# Designing a nanobody against an Alphaproteobacteria toxin

The target is a toxin from Alphaproteobacteria: MASSKPKPYRLRPCALDDLEAIWLYTAKQWSVDQADIYIRQLTAGLDLLAEQPEIARERPELNPPVRVYPVGSHVIIYQIETDHIDIIRLRHGREDWANDPTYG

The starting binder is a nanobody, numbered sequentially along its chain: QVQLVESGGGLVQPGGSLRLSCAASGFDFSESFLNWYRQVPGQGLEWVTSIRSSGNTSYADSVKGRFTVSRDNPKSTVSLQMNSLKPEDTGVYYCMAFSFLGGYHRHWGQGTQVTVSS

Folding the sequences together gives this model.
Amino acid sequence: MASSKPKPYRLRPCALDDLEAIWLYTAKQWSVDQADIYIRQLTAGLDLLAEQPEIARERPELNPPVRVYPVGSHVIIYQIETDHIDIIRLRHGREDWANDPTYG
Amino acid sequence: QVQLVESGGGLVQPGGSLRLSCAASGFDFSESFLNWYRQVPGQGLEWVTSIRSSGNTSYADSVKGRFTVSRDNPKSTVSLQMNSLKPEDTGVYYCMAFSFLGGYHRHWGQGTQVTVSS
Repeated sequence: MASSKPKPYRLRPCALDDLEAIWLYTAKQWSVDQADIYIRQLTAGLDLLAEQPEIARERPELNPPVRVYPVGSHVIIYQIETDHIDIIRLRHGREDWANDPTYG
Repeated sequence: QVQLVESGGGLVQPGGSLRLSCAASGFDFSESFLNWYRQVPGQGLEWVTSIRSSGNTSYADSVKGRFTVSRDNPKSTVSLQMNSLKPEDTGVYYCMAFSFLGGYHRHWGQGTQVTVSS
């Protein structure tokens, strides 16, 4: 089976901003506690991608080709690099992210 | 050890101004999401304002136009300029920080009292 170590993930600036926006929106709509719960769900998804980067297939039909992993109401858009998992965006699942997955 | 220490609270008359400051240590401040919350006695915490790692700001409707949040990354401080203060702004003001680098970490300060009274 895979013998390589799990890779760390790195958030692009836009992905970091996505997480901050998601937390703030959730906290304003519901509560700080609900925002924390949801963010922990998202970051658990990021941790899983670091451990199993190939859990989502690369989508060659997208431009650029990226991997897409759904968590909660969002999708994590990422690529596997030589030494890390590159987290490009966290987009809402109802967005038209397939048309421009890395926009931002 | 992570610390957030608020200062600048006090007693002020309606229409006055105060500047709150929050000094941070023990984490990577430049990549942190900074927030101000306040607590009115007998009520829950109310979000006041946020300043993101990008520098983008957001404000509760009740404070827009009167409050300004800012950050000084080299000094690891976030500040809240409060103008045109009203009695309903009275409360304990808390600084909150978190980041997503190396996992999710959230930290609260101990608070500073703001009292707006004639």

All structures and outcomes here come from comparing computed predictions, not from measurements.

## Trial 1: F33M and Y104F

In the predictions, the F33M and Y104F changes seem to help. In the binder's CDR1 loop, Met33 keeps the phenylalanine's contacts with target Glu20 and Trp23 and also reaches Leu24. In CDR3, Phe104 gives up a hydrogen bond to target Asp36 but still lies against Asp36, Ile39 and Arg40. The hydroxyl appears dispensable, though either substitution could supply the gain. This variant becomes the parent, the design on which further trials build.

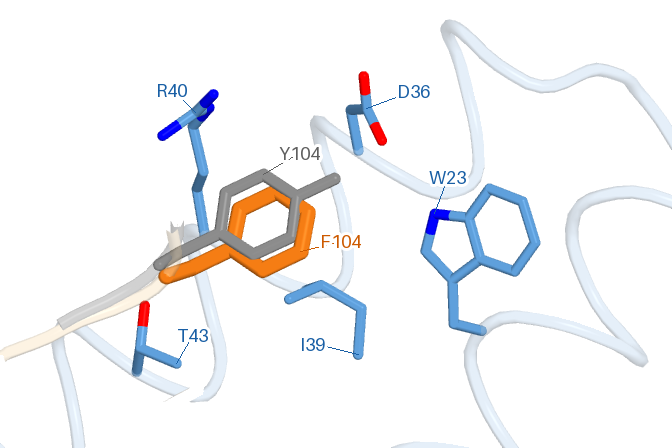
Y104F is shown with the old side chain in gray, the new one in orange, and target Trp23, Asp36, Ile39, Arg40 and Thr43 in blue. Each close-up shows one of several predicted models, with close polar atoms joined by dashes; the description keeps to bonds found in a majority of the models.

## Trial 2: R52W and F100L

As far as predicted binding goes, R52W with F100L is about neutral. In CDR2, Trp52 loses arginine's salt bridges to target Asp17 and Glu20 but reaches Leu24. In CDR3, the smaller Leu100 holds target Leu16 and Leu19 while letting go of Leu11, Ile39 and Thr43. New packing elsewhere, including binder Phe98 against target Ile39, may compensate. The parent stays.

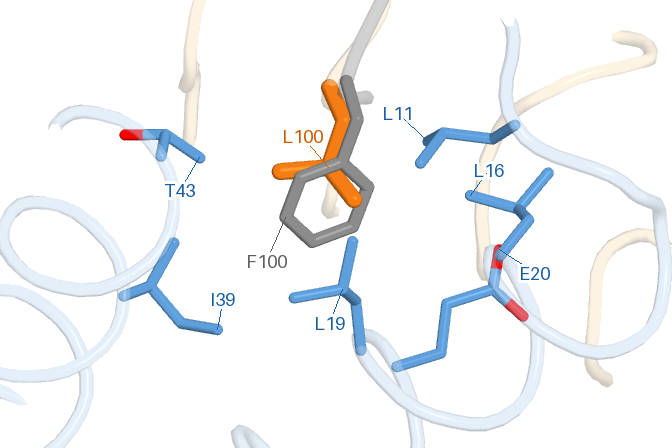
F100L is shown beside target Leu11, Leu16, Leu19, Glu20, Ile39 and Thr43.

## Trial 3: F100L and R106I

Modelled binding by the F100L and R106I variant trails that of the parent. Binder Leu100 now touches only target Leu11 and Leu16, while Ile106, also in CDR3, trades a salt bridge with target Asp36 for contact with Ile39. Binder Ser53 loses its hydrogen bonds to target Glu20 as well. Shedding hydrophobic coverage and polar anchors together probably costs too much, and neither substitution is kept.

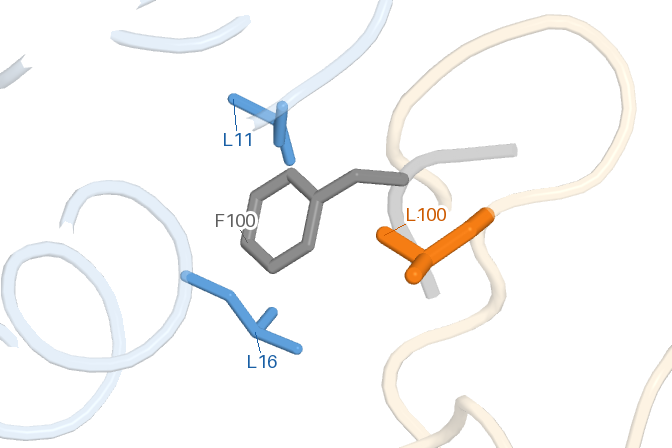
F100L is shown near target Leu11 and Leu16, with the old binder laid onto the new pose.

## Trial 4: S54I and F104Y

S54I with F104Y is expected to make a looser binder than the parent. In CDR2, Ile54 puts a greasy side chain against charged target Asp17, which serine only grazed. Binder Tyr104 regains its hydrogen bond to target Asp36, but such a bond may barely repay the cost of stripping water from both partners. Either substitution could be responsible, and both are dropped.

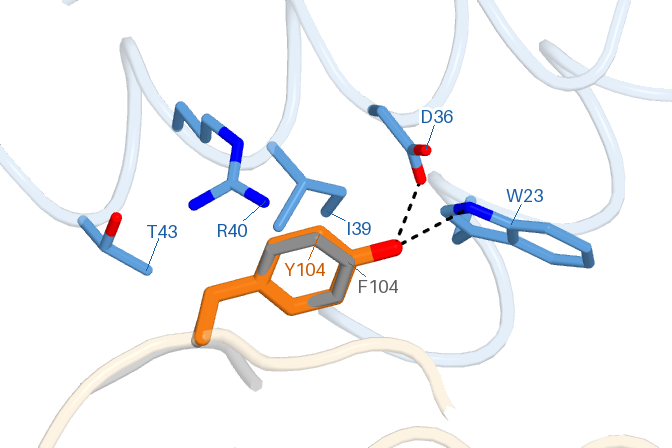
F104Y is shown among target Trp23, Asp36, Ile39, Arg40 and Thr43.

## Trial 5: N35Y and F100V

The prediction for N35Y with F100V: strongly affinity-reducing. In CDR1, Tyr35 reaches target Trp23 and Leu24, where asparagine hardly made contact. Binder Val100, however, retains only target Leu19 and Thr43, and binder Met33 and Arg52 also lose contacts. Valine is probably too short to span the hydrophobic patch, and the bulky tyrosine may disturb its neighbours. The parent is unchanged.

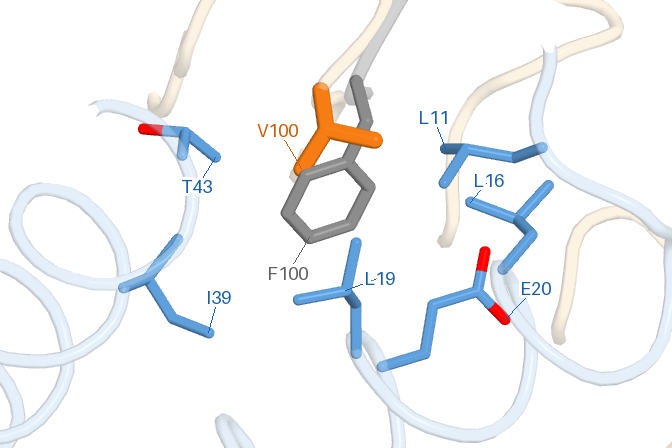
F100V is shown beside target Leu11, Leu16, Leu19, Glu20, Ile39 and Thr43.

## Trial 6: S53I and F100Y

Once S53I and F100Y are introduced, predicted binding weakens. Binder Ile53 touches target Pro13 and Leu16 but forfeits serine's side-chain and backbone hydrogen bonds to Glu20. Binder Tyr100 keeps target Leu11, Leu16 and Leu19 while losing Ile39 and Thr43, perhaps because its hydroxyl fits poorly in this largely nonpolar site. Neither is carried forward.

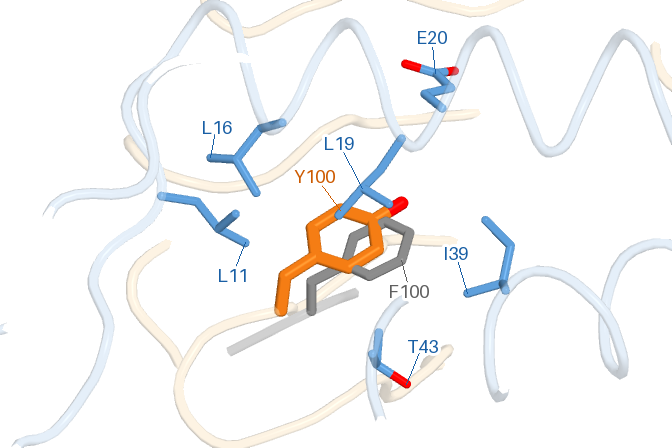
F100Y is shown with target Leu11, Leu16, Leu19, Glu20, Ile39 and Thr43.

## Trial 7: S53G and R106K

The S53G and R106K changes seem to do little to predicted binding. Binder Gly53 makes no lasting contact, but target Glu20 finds a new hydrogen bond with the backbone of binder Met33, which may cushion the loss. Binder Lys106 preserves the positive charge and the salt bridge to target Asp36. The parent remains in place.

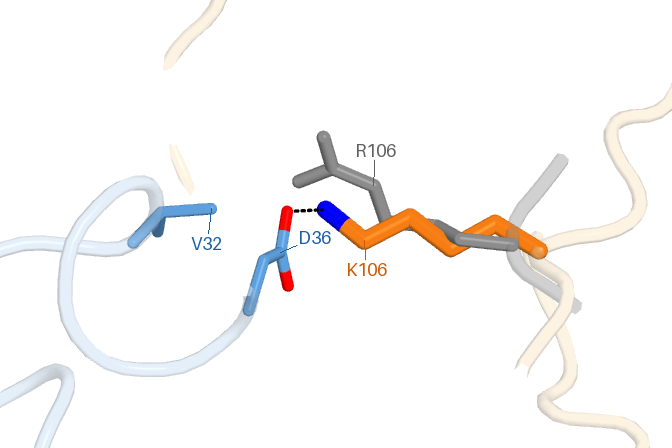
R106K is shown next to target Val32 and Asp36.

## Trial 8: S58V and F100Y

For binding the target, S58V with F100Y is predicted to be detrimental. In CDR2, Val58 only brushes target Leu24, just as serine did. Binder Tyr100 again loses target Ile39 and Thr43, and this time Leu11 too. The repeated pattern casts suspicion on the tyrosine, although it is not tested alone. Both substitutions are discarded.

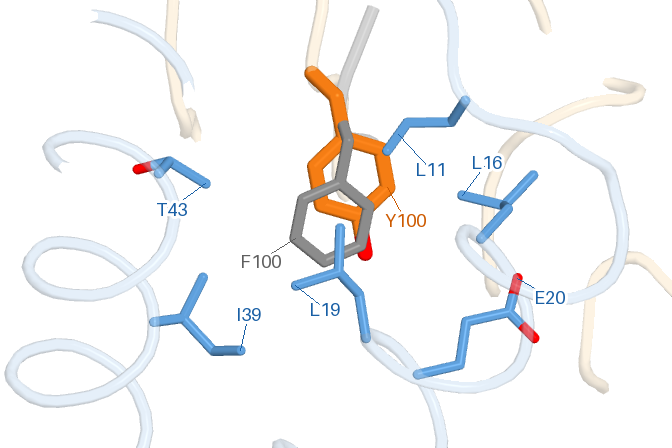
F100Y is shown amid target Leu11, Leu16, Leu19, Glu20, Ile39 and Thr43.

## Trial 9: S58E and L101T

Computed binding by the S58E and L101T variant surpasses that of the parent. Binder Glu58 is long enough to rest against target Leu24 and form a salt bridge with Lys28. Binder Phe104 also picks up target Trp23. CDR3 position 101 has no steady contact as either leucine or threonine, so the new charge pair is a plausible but unproven explanation. Both substitutions join the parent.

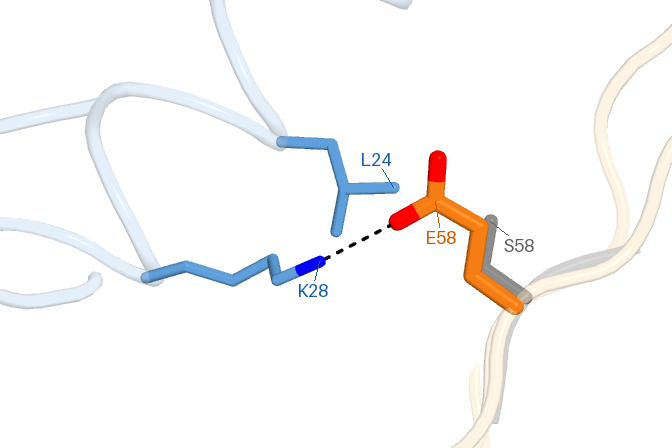
S58E is shown with target Leu24 and Lys28.

## Trial 10: M33K and F98I

M33K with F98I is predicted to make a far looser binder than the parent. Binder Lys33 forms salt bridges with target Asp17 and Glu20 but leaves Leu24, while Ile98 in CDR3 shifts from target Trp23 to Glu20. Binder Tyr37 loses target Val32, and binder Ser53 loses its backbone hydrogen bond to Glu20. The added salt bridges apparently cannot make up for the disrupted fit, and the pair is rejected.

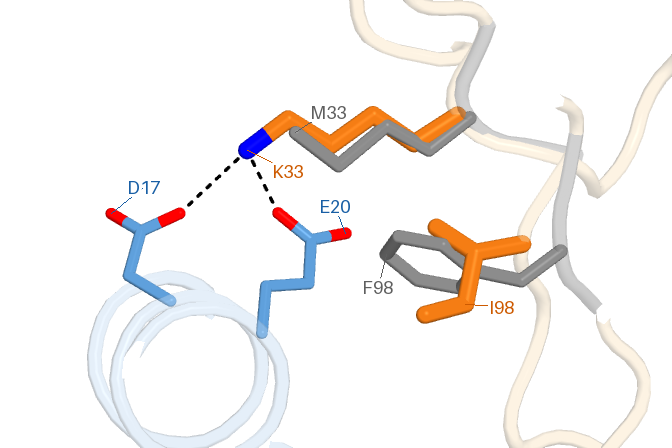
M33K and F98I are shown near target Asp17 and Glu20, with the old binder laid onto the new pose.

## Trial 11: S32A and S50N

The computed verdict on S32A with S50N: affinity-reducing. CDR1 position 32 skims target Glu20 with either side chain. In CDR2, Asn50 moves against target Leu24, while binder framework residue Trp47 loses that same leucine. A polar amide may be a poor replacement for an aromatic ring on this hydrophobic spot. The parent stands.

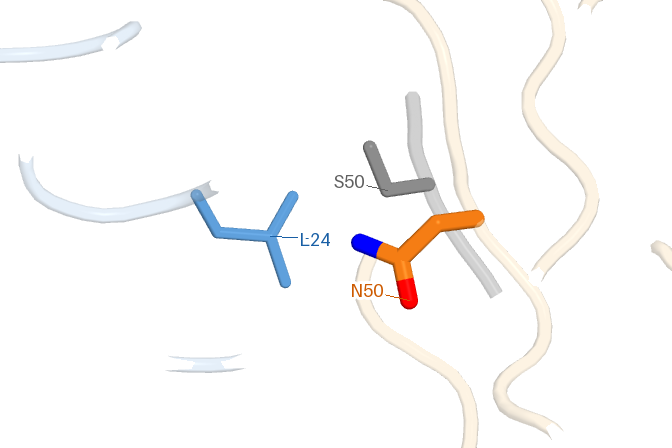
S50N is shown beside target Leu24.

## Trial 12: R52S and S53T

With R52S and S53T in place, the nanobody becomes a weaker binder in the model. Binder Ser52 gives up arginine's salt bridge to target Asp17 and its packing against Glu20 and Ala21. Binder Thr53 retains the hydrogen bonds to target Glu20 and adds contact with Leu16, while binder Phe104 slips off target Trp23. The losses may outweigh that addition, and neither substitution is retained.

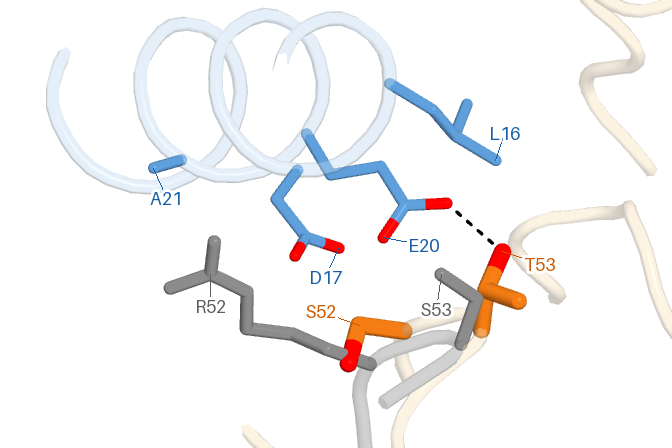
S53T and R52S are shown with target Leu16, Asp17, Glu20 and Ala21.

## Trial 13: R52S and F98V

The R52S and F98V changes seem to help predicted binding greatly. Binder Ser52 again loses the salt bridge, but now binder Ser54 hydrogen-bonds to target Asp17. Binder Val98 keeps contact with target Trp23 using much less bulk, and binder Phe100 gains target Glu20 while leaving Leu11 and Thr43.

These contacts do not explain so large a gain. Since R52S also appears in the unsuccessful trial 12, its company evidently matters, and shrinking both large side chains may let the loops settle better. Both substitutions enter the parent.

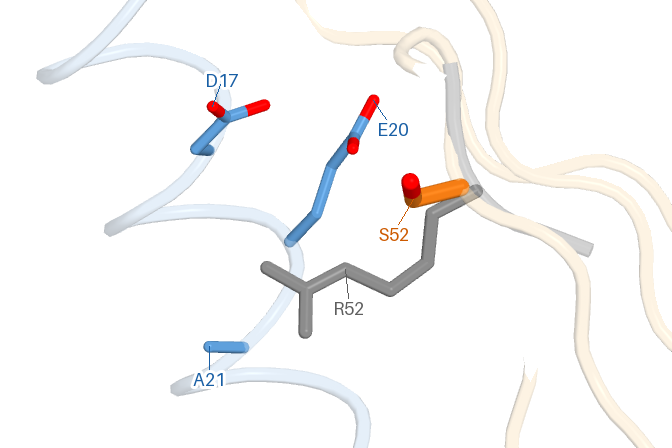
R52S is shown near target Asp17, Glu20 and Ala21.

## Trial 14: S53P and F104W

As far as modelled binding goes, S53P with F104W is severely detrimental. Proline has neither a hydroxyl nor a backbone NH, so binder position 53 loses its hydrogen bonds to target Glu20, and neighbouring Ser54 releases target Asp17. Binder Trp104 hydrogen-bonds to target Asp36 but leaves Arg40. The broken CDR2 network is a likely cause, though the larger ring may contribute. The parent is kept.

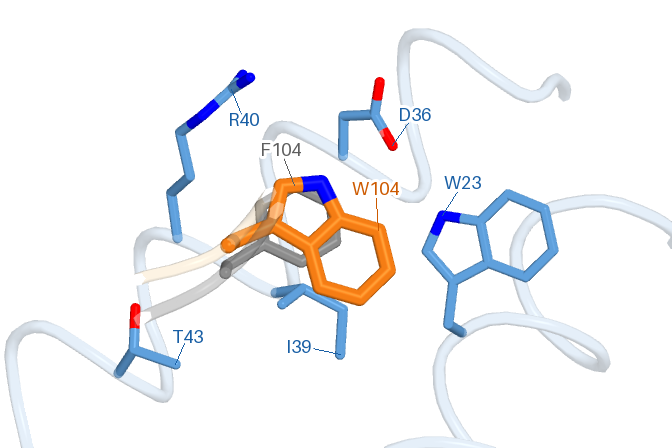
F104W is shown among target Trp23, Asp36, Ile39, Arg40 and Thr43.

## Trial 15: E31S and S99W

Predicted binding by the E31S and S99W variant exceeds that of the parent. Direct contacts offer little explanation: CDR1 position 31 still only grazes target Leu16 and Glu20, and CDR3 position 99 has no stable contact before or after. Binder Phe100 regains target Thr43 and leaves Glu20. Removing a negative charge near the target's acidic residues could ease repulsion, or tryptophan could steady the loop. Both are carried forward.

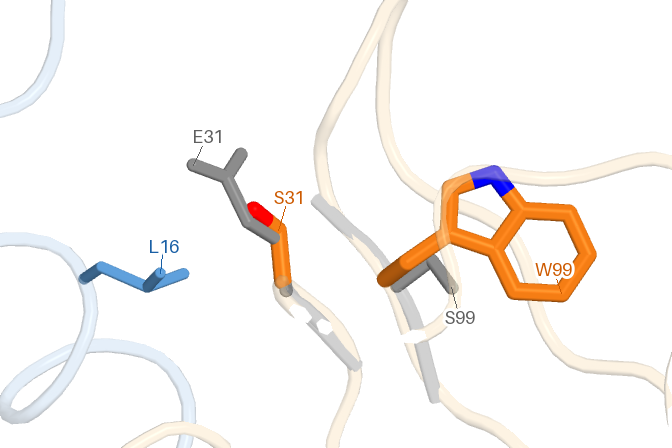
E31S and S99W are shown with target Leu16.

## Trial 16: S31I and F104L

S31I with F104L likely loosens binding relative to the parent, according to the prediction. Binder Ile31 stays at the fringe of the interface. Binder Leu104 keeps target Asp36, Ile39 and Arg40 but loses Trp23, and framework Trp108 loses target Val32. Leucine may lack the reach of the flat phenyl ring. Neither substitution is adopted.

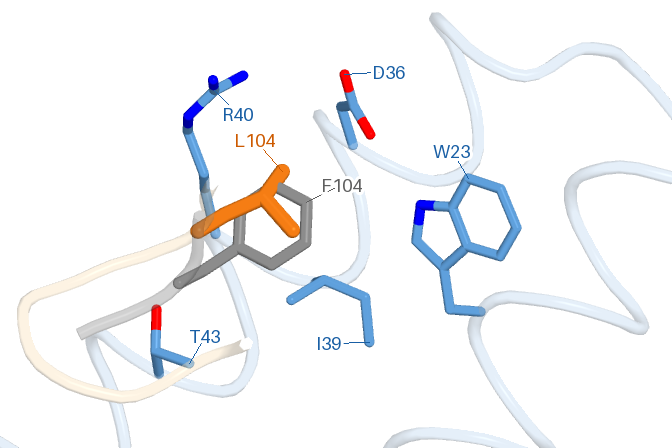
F104L is shown beside target Trp23, Asp36, Ile39, Arg40 and Thr43.

## Trial 17: L34M and R106K

The prediction for L34M with R106K: roughly affinity-neutral. CDR1 position 34 makes no consistent target contact either way. Binder Lys106 reproduces arginine's packing against target Val32 and Asp36 and its salt bridge to Asp36, although binder Trp108 loses Val32. As in trial 7, the charge appears to matter more than the group carrying it. The parent stays.

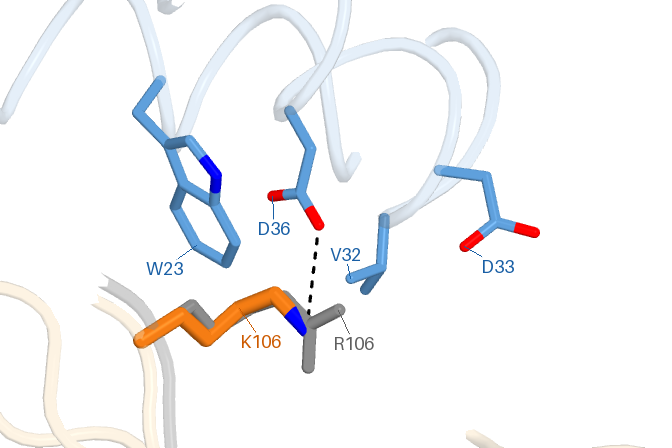
R106K is shown with target Trp23, Val32, Asp33 and Asp36.

## What this target wants

The best design is the one made in trial 15. It carries E31S, F33M, R52S, S58E, F98V, S99W, L101T and Y104F, has a confidently modelled interface, and is predicted to bind far better than the start.

Its sequence is: QVQLVESGGGLVQPGGSLRLSCAASGFDFSSSMLNWYRQVPGQGLEWVTSISSSGNTEYADSVKGRFTVSRDNPKSTVSLQMNSLKPEDTGVYYCMAVWFTGGFHRHWGQGTQVTVSS

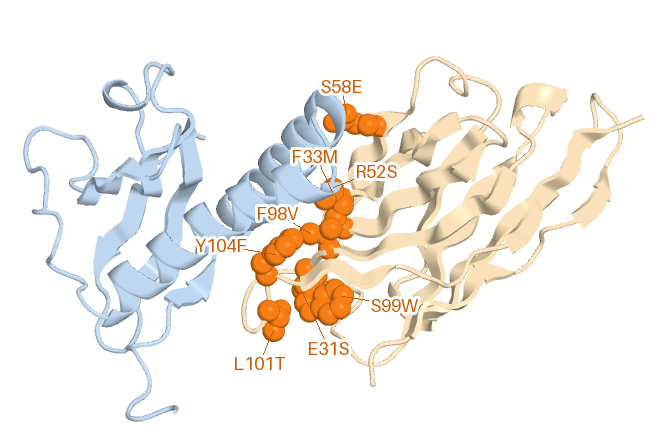
The final complex is shown with the target in pale blue, the binder in pale orange, and side chains that differ from the start as orange spheres.

The predictions favor hydrophobic coverage of the target's helices. Binder Phe100 spans target Leu16, Leu19, Ile39 and Thr43, while binder Phe104 covers target Trp23, Asp36, Ile39 and Arg40. Binder Met33, Met96 and the compact Val98 gather around target Trp23, and framework Trp47 lies over target Leu24 and Lys28.

Around that core, they favor matched polar partners: small hydrogen-bonding residues at binder positions 53 and 54 for target Glu20 and Asp17, an acid at binder 58 for target Lys28, and arginine or lysine at binder 106 for target Asp36.

Because the substitutions come in pairs, the warnings are inferences. On the binder, the predictions discourage shrinking either key phenylalanine or giving it a hydroxyl, placing isoleucine or proline at 53, and gaining a salt bridge at the expense of packing around target Trp23 and Leu24.